The target was a STAS-like domain-containing protein from Acinetobacter.

Target sequence: MNLIVANEFYRRPLGRYKSQGTYTGEAFREDILIPKLQQLADGEKFIVDFTGVTMNGSSFLEEAFGGLVRNHGYSLQRLKEIFEFKFPRRPSLEEKVWQYIHDAEKEKKNK

Starting minibinder sequence: SYNYTPEQLALIDFFNDIYNLLFDIYGRLIDAAGGDEELRKYILERIEKILDIVEEIEDELVYN

Here is the predicted structure of the unmutated complex.
């Protein structure tokens, strides 16, 4: 599965929660990521390609991907088996996304 | 894999910090506007114009 975020969502996502606008991290998680994850075949990779997205705020990425753990029960290990990220404009964001997922899992365990 | 110099990576990170600050400002302003749809549209329009200007500078310094 290949998701071109700039084409299938927005070029410049802004905000964390749906209450803050249209193209937010919560909106991306709930309206794009979750439906596509539910359609994913066993053993299929999910390429999330940010080509053409000019910026991604930490709040957007953390809500979208950390929220998969918090709100939908995914694990870091499972998401590593599924996801491949492309961040051509800001390569360091891939490591940050994995850190957000890790931190969301750690926080969940400490509750 | 991507072919950025250490100087380009430092600029990319610097601009990313600026965008994160602007996104925080946006969130706070939208929360303060509440259900006032005209004010929310105004805030979004102004923030997007600021982002356009900063993105143009980043494009010139990093991606040109």
């Amino acid at each position: 599965m290949n998701l071109i975020v700039a084409n299938e969502f927005y070029r410049r996502p802004l905000g964390r929660y749906k209450s803050q606008g249209t193209y937010t991290g919560e909106a991306f998680r709930e309206d794009i990521l979750i439906p596509k994850l539910q359609q994913l075949a066993d053993g299929e990779k999910f390429i999330v390609d940010f080509t053409g997205v000019t910026m991604n705020g930490s709040s957007f990425l953390e809500e979208a991907f950390g929220g998969l753990v918090r709100n939908h029960g995914y694990s870091l290990q499972r998401l590593k088996e599924i996801f491949e990220f492309k961040f051509p404009r800001r390569p360091s964001l891939e490591e940050k996304v994995w850190q957000y997922i890790h931190d969301a899992e750690k926080e969940k365990k400490n509750k | 894999s991507y072919n950025y110099t250490p100087e380009q990576l430092a600029l990319i990170d610097f601009f990313n910090d600026i965008y994160n600050l602007l996104f925080d400002i946006y969130g706070r302003l939208i929360d303060a506007a509440g259900g006032d749809e005209e004010l929310r549209k105004y805030i979004l329009e102004r923030i997007e114009k600021i982002l356009d200007i900063v993105e143009e500078i980043e494009d010139e310094l990093v991606y040109n």

All structures and effects on binding described here were computed from models of the complex, and none was measured.

Round 1 tested Ile12→Leu in the binder's first helix, where isoleucine packed against target Arg90 and made a backbone hydrogen bond to it. The substitution was predicted to be harmful. Leucine kept the bond but lost the packing, and binder Tyr63 let go of target Arg89, suggesting that this site was sensitive to side-chain shape.

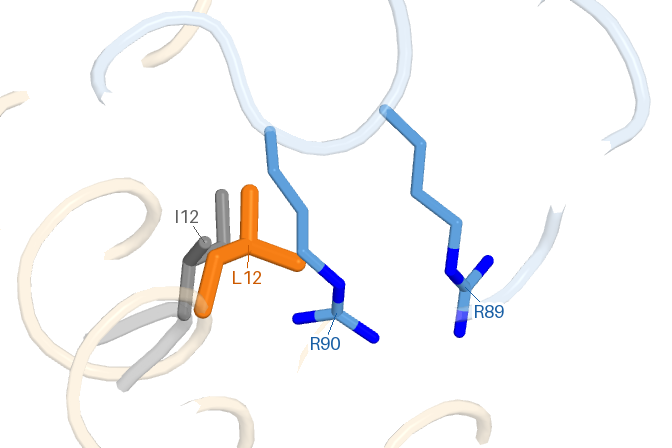
Ile12→Leu beside target Arg89 and Arg90, with the old side chain in gray, the new one in orange and target residues in blue. The close-ups each come from a single predicted structure, whose polar contacts are dashed; the text counts only contacts that most of the models share.

Round 2 made Glu48→Asp in the second helix, at a residue whose backbone hydrogen-bonded to target Arg12. Computed binding went down. Aspartate retained that bond and added a salt bridge to Arg12, so the contacts did not explain the decline.

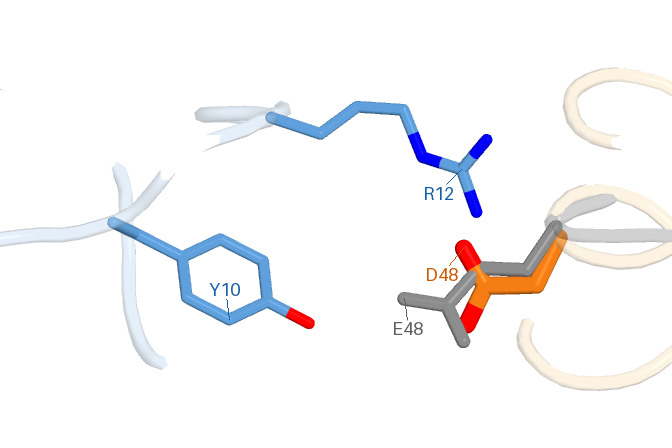
Glu48→Asp with target Tyr10 and Arg12.

In round 3, Glu7→Lys reversed the charge of a first-helix residue with no persistent target contact. This was expected to enhance affinity, and the variant replaced the starting design as the baseline. Lys7 also stayed clear of the target, so any benefit was probably indirect. Binder Phe23 gained packing against target Gly15 and Phe60, and binder Tyr26 against Gly15, while binder Glu55 lost contact with target Met55.

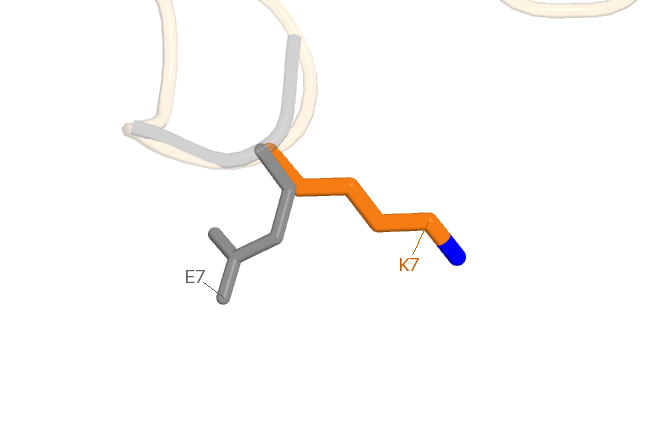
Glu7→Lys, with no target residue near enough to be drawn.

Round 4 introduced Leu44→Phe in the second helix, where leucine only grazed target Leu14. The change was predicted to be highly damaging. Phenylalanine packed against Leu14 and binder Glu48 gained a salt bridge to target Arg12, but the packing acquired in round 3 disappeared. The larger ring may have nudged the neighboring helix out of position.

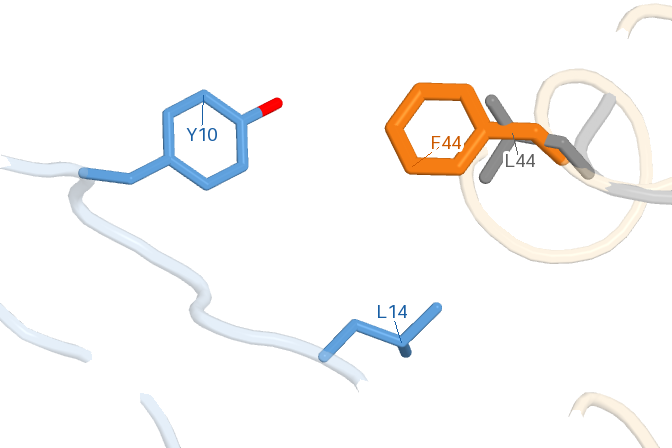
Leu44→Phe with target Tyr10 and Leu14.

Round 5 examined Phe23→Asp in the first helix. The ring had rested against target Pro13, Leu14, Gly15, Met55, Gly57 and Phe60. Computed binding went up, and Asp23 was carried forward. Aspartate retained only the Gly57 packing but hydrogen-bonded to both the backbone and side chain of target Ser59. That serine lay near the start of a helix, where free backbone NH groups often welcome a carboxylate, which could explain why polar bonds outweighed broad hydrophobic contact.

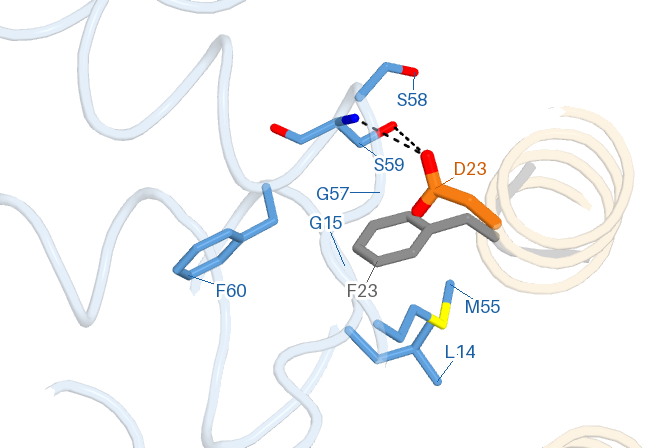
Phe23→Asp among target Leu14, Gly15, Met55 and Gly57 through Phe60.

In round 6, Glu55→Gln neutralized a second-helix residue that formed salt bridges with target Arg11 and Arg12, packed against Arg12 and Thr54, and hydrogen-bonded to Thr54. It was predicted to be tolerated, with essentially no change, and the baseline kept Glu55. Glutamine hydrogen-bonded to Arg12 and to the side chain and backbone of Thr54, apparently compensating for the missing salt bridges.

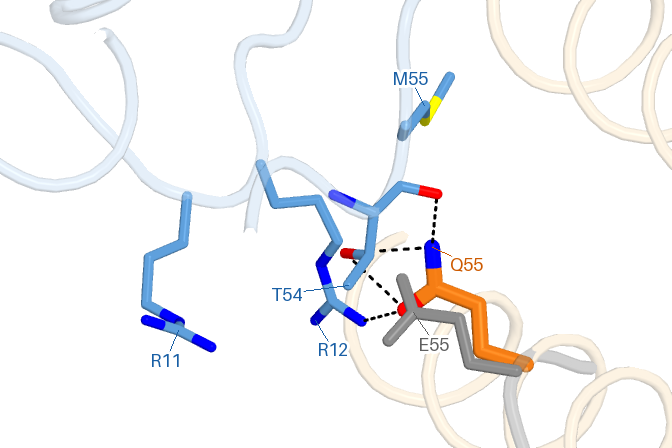
Glu55→Gln with target Arg11, Arg12, Thr54 and Met55.

Round 7 combined Asp23→Glu/Glu48→Lys. Binder Asp23 had touched target Gly57 and Ser59, and Glu48 had made its backbone bond to target Arg12. The pair was predicted to be advantageous, and both substitutions entered the baseline. Glu23 hydrogen-bonded to the backbones of target Gly15, Ser58, Ser59 and Phe60 and packed against Leu14, Gly15, Met55, Gly57 and Ser59. Lys48 merely brushed target Tyr10 and Arg12, and binder Tyr26 lost its Gly15 contact. The longer reach of glutamate offered a plausible explanation, although neither substitution was tested alone.

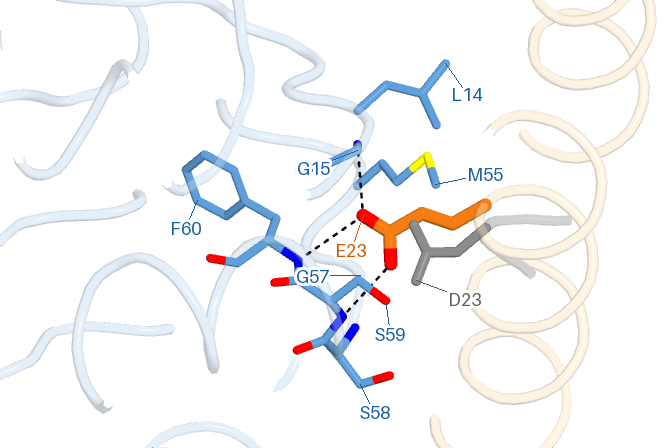
Asp23→Glu among target Leu14, Gly15, Met55 and Gly57 through Phe60.

Round 8 paired Asn16→Tyr/Ile30→Gln in the first helix, at residues that packed against target Arg90 and Gln20, respectively. Together they were expected to reduce affinity sharply. The variant could not be placed reliably on the target, so its contacts were unknown and the loss could not be assigned to either substitution.

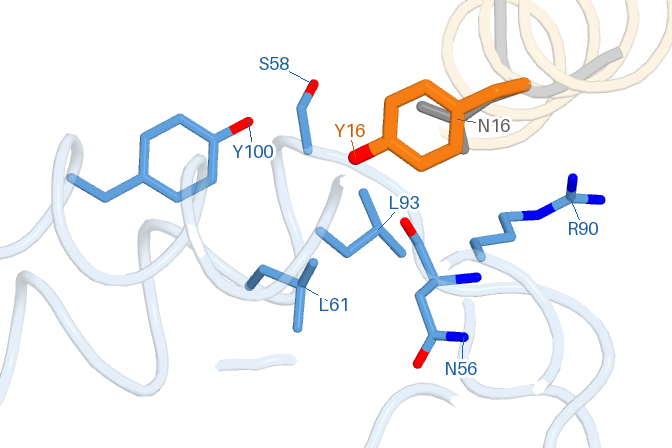
Asn16→Tyr, overlaid on the earlier design's pose, with target Asn56, Ser58, Leu61, Arg90, Leu93 and Tyr100.

Round 9 made Tyr4→Lys in the binder's N-terminal loop, where tyrosine packed against target Pro91 and hydrogen-bonded to the Pro88 backbone. Computed binding fell. Lysine preserved the bond but not the packing, probably because a flexible chain was a poorer partner for proline than a flat aromatic ring.

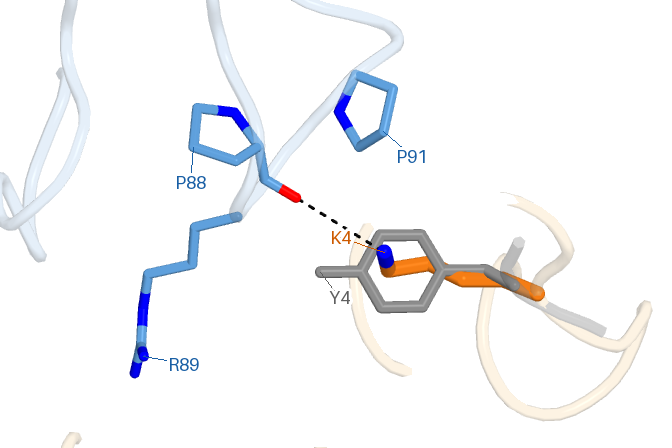
Tyr4→Lys with target Pro88, Arg89 and Pro91.

With Ile12→Asp, round 10 returned to the binder residue that lay against target Arg90 and bonded to it through the backbone. The predicted effect was harmful. Aspartate packed against Arg90 and Pro91 and hydrogen-bonded to target Ser92, but the bond to Arg90 was lost. Binder Tyr4 and Gln8 made new contacts along target Phe87 and Pro88, while binder Tyr2 lost its packing on Phe87 and Pro91. The rearranged N-terminal segment may have fitted less well.

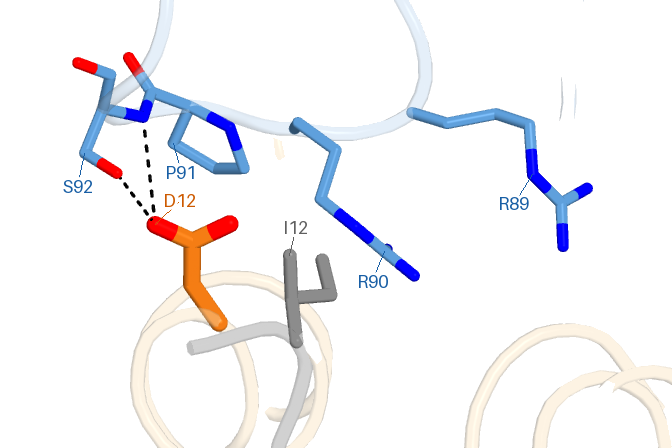
Ile12→Asp with target Arg89, Arg90, Pro91 and Ser92.

In round 11, Glu23→Leu replaced the carboxylate that bonded to the backbones of target Gly15 and Ser58 through Phe60. Computed binding dropped steeply. Leucine only packed against target Leu14 and Met55, and binder Asp31 lost a hydrogen bond to target Gln20. Together with round 5, this suggested that the site rewarded hydrogen-bond acceptors more than hydrophobic bulk.

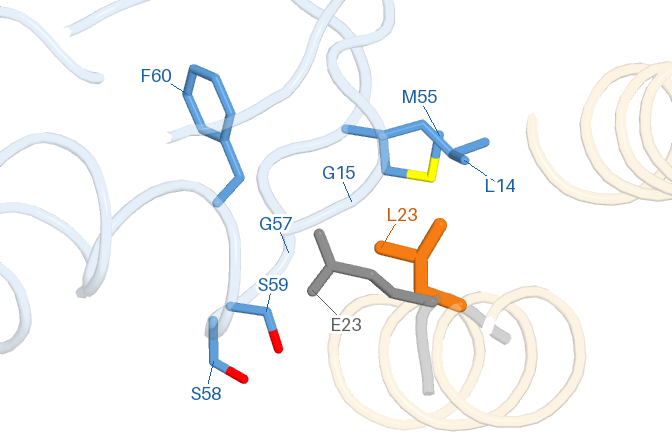
Glu23→Leu among target Leu14, Gly15, Met55 and Gly57 through Phe60.

Round 12 tested Glu58→Phe in the second helix, where glutamate formed salt bridges with target Arg89 and Arg90. A large reduction in affinity was expected. Phenylalanine only packed against Arg89. Binder Tyr63 lost its hold on Arg89 and binder Ile12 its bond to Arg90, although new contacts formed with target Pro91 and Ser92. The acid had probably both offset the two positive charges and positioned the arginines for its neighbors.

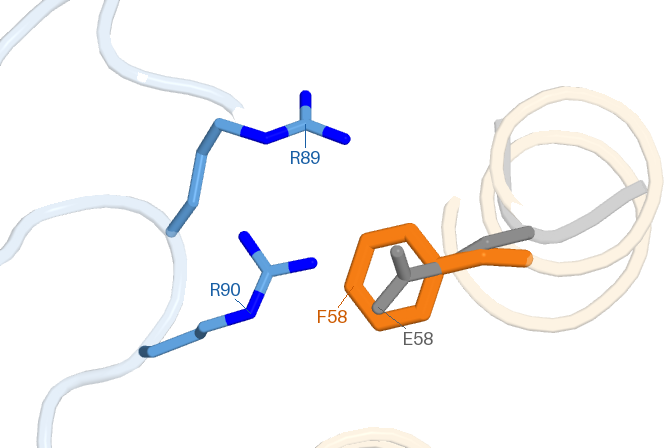
Glu58→Phe with target Arg89 and Arg90.

Round 13 introduced Tyr63→Asp near the binder's C-terminus. Tyrosine had packed against target Arg89 and hydrogen-bonded to its backbone. The substitution was predicted to be damaging. Aspartate formed a salt bridge with Arg89, and binder Tyr4 and Ile12 also picked up contacts with that arginine, but binder Tyr2 and Tyr4 lost interactions with target Phe87, Pro88 and Pro91. An added charge pair apparently could not replace the ring.

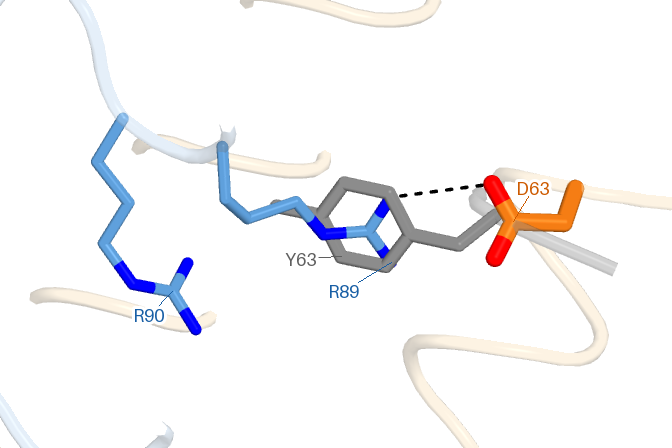
Tyr63→Asp with target Arg89 and Arg90.

In round 14, Leu51→Ala/Tyr63→Ala shortened two second-helix side chains, the first packed against target Arg12, Leu14 and Met55 and the second against Arg89. Computed binding went down markedly. Ala51 reached only Arg12, Ala63 made no lasting contact, and binder Glu23 no longer touched Met55. Lost packing was the likely cause, but the share of each position remained unresolved.

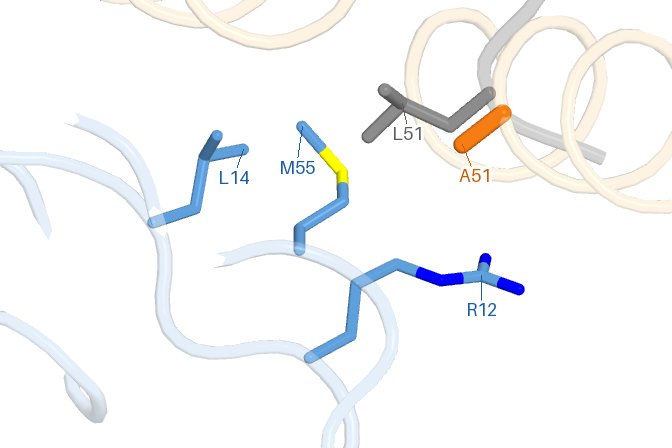
Leu51→Ala with target Arg12, Leu14 and Met55.

Round 15 changed that leucine alone, with Leu51→Asp at its contact with target Arg12, Leu14 and Met55. This was predicted to be very harmful, and no dependable binding arrangement emerged. Burying a charge against Leu14 and Met55 was presumably too costly, even with an arginine nearby.

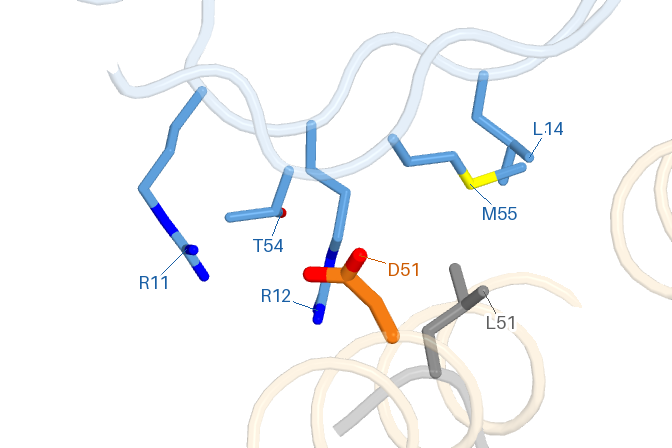
Leu51→Asp, overlaid on the earlier design's pose, with target Arg11, Arg12, Leu14, Thr54 and Met55.

Round 16 examined Asn16→Trp, at the first-helix residue that lay against target Arg90. It was predicted to be harmless but no real improvement, and the baseline retained Asn16. Tryptophan packed instead against target Asn56, Gly57, Ser58, Leu93 and Lys96. Binder Asn20 gained a hydrogen bond to Ser58, while binder Glu23 lost its Met55 contact. The site seemed to have room for a large ring, with gains and losses roughly cancelling.

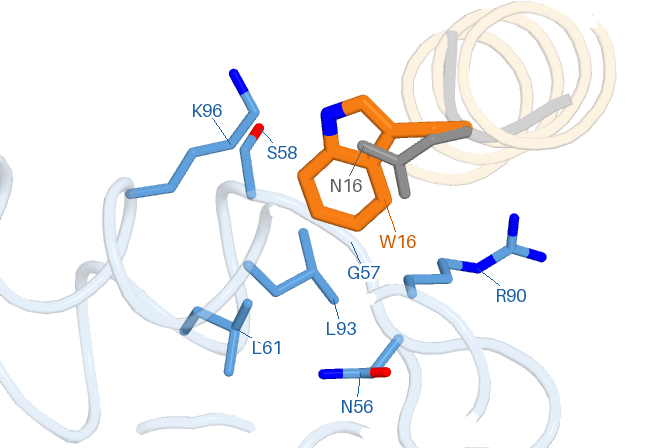
Asn16→Trp with target Asn56, Gly57, Ser58, Leu61, Arg90, Leu93 and Lys96.

In round 17, Glu55→Arg reversed the charge of the binder residue that engaged target Arg11, Arg12 and Thr54. The change was expected to reduce affinity greatly. The new arginine sat close to Arg12 with none of the former bonds, and packing was lost between binder Leu51 and Arg12 and between binder Glu23 and target Met55. Since neutral glutamine had been tolerated in the models, repulsion and lost hydrogen bonds were likelier causes than the missing negative charge alone.

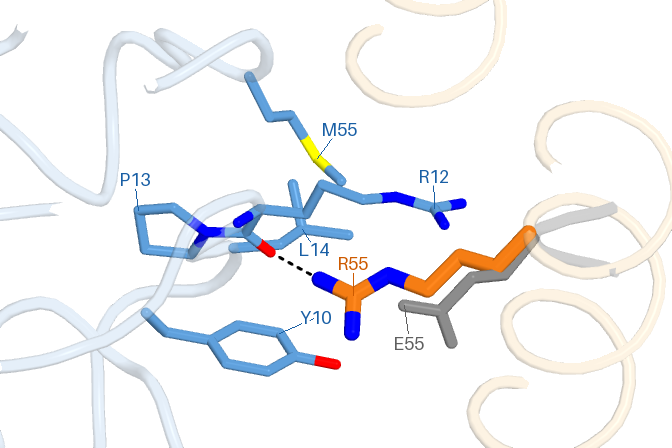
Glu55→Arg, with the old binder overlaid on the new pose, beside target Tyr10, Arg12, Pro13, Leu14 and Met55.

Round 18 made Ile12→Val, trimming one carbon from the binder residue that packed against and bonded to target Arg90. Computed binding declined. Valine kept both interactions and binder Tyr4 gained a hydrogen bond to the target Arg89 backbone, so the contacts gave no clear reason. Like leucine and aspartate, valine may simply have filled the space less exactly than isoleucine.

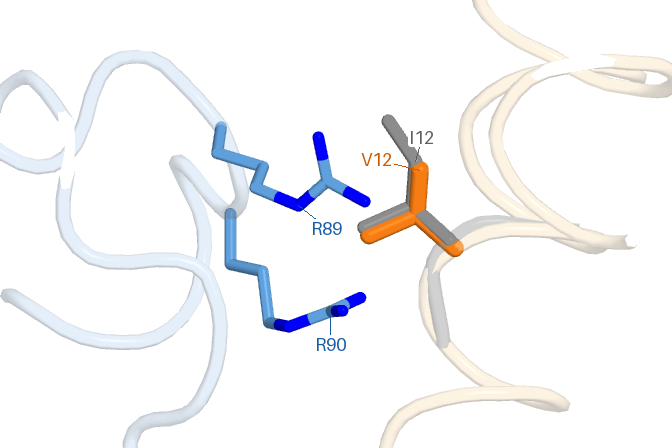
Ile12→Val with target Arg89 and Arg90.

The best design was the baseline established in round 7, which differed from the start by Glu7→Lys/Phe23→Glu/Glu48→Lys. Its interface was modelled with confidence, and its predicted binding was far better than that of the starting design.

Final sequence: SYNYTPKQLALIDFFNDIYNLLEDIYGRLIDAAGGDEELRKYILERIKKILDIVEEIEDELVYN

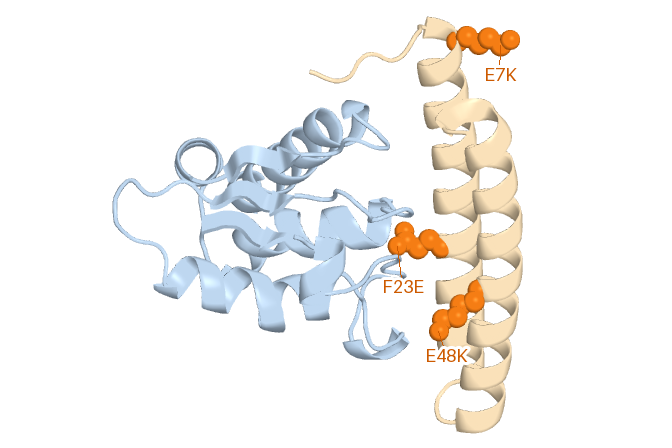
The final complex, with the target in pale blue, the binder in pale orange and the side chains that differ from the start as orange spheres.

Overall, the predictions favored a carboxylate at binder position 23, directed at the backbone around target Ser58 through Phe60, with glutamate reaching the most partners. Beside it, they favored hydrophobic Leu51 against target Leu14 and Met55. At target Arg11 and Arg12, binder position 55 suited glutamate or glutamine. Along the target's Phe87 to Pro91 stretch, the models preferred Glu58 pairing with both arginines, Ile12 against Arg90, and tyrosines at positions 4 and 63 against Pro91 and Arg89. Position 16 accepted asparagine or tryptophan, and lysine at position 7 appeared to help without touching the target.

The predictions disfavored hydrophobic residues at binder positions 23 and 58, an acid at 51, a positive charge at 55, a bulky ring at 44 and every replacement tried for Ile12. They also argued against adding acids merely because the target displayed arginines, since the new salt bridges from Asp48 and Asp63 both came with weaker computed binding.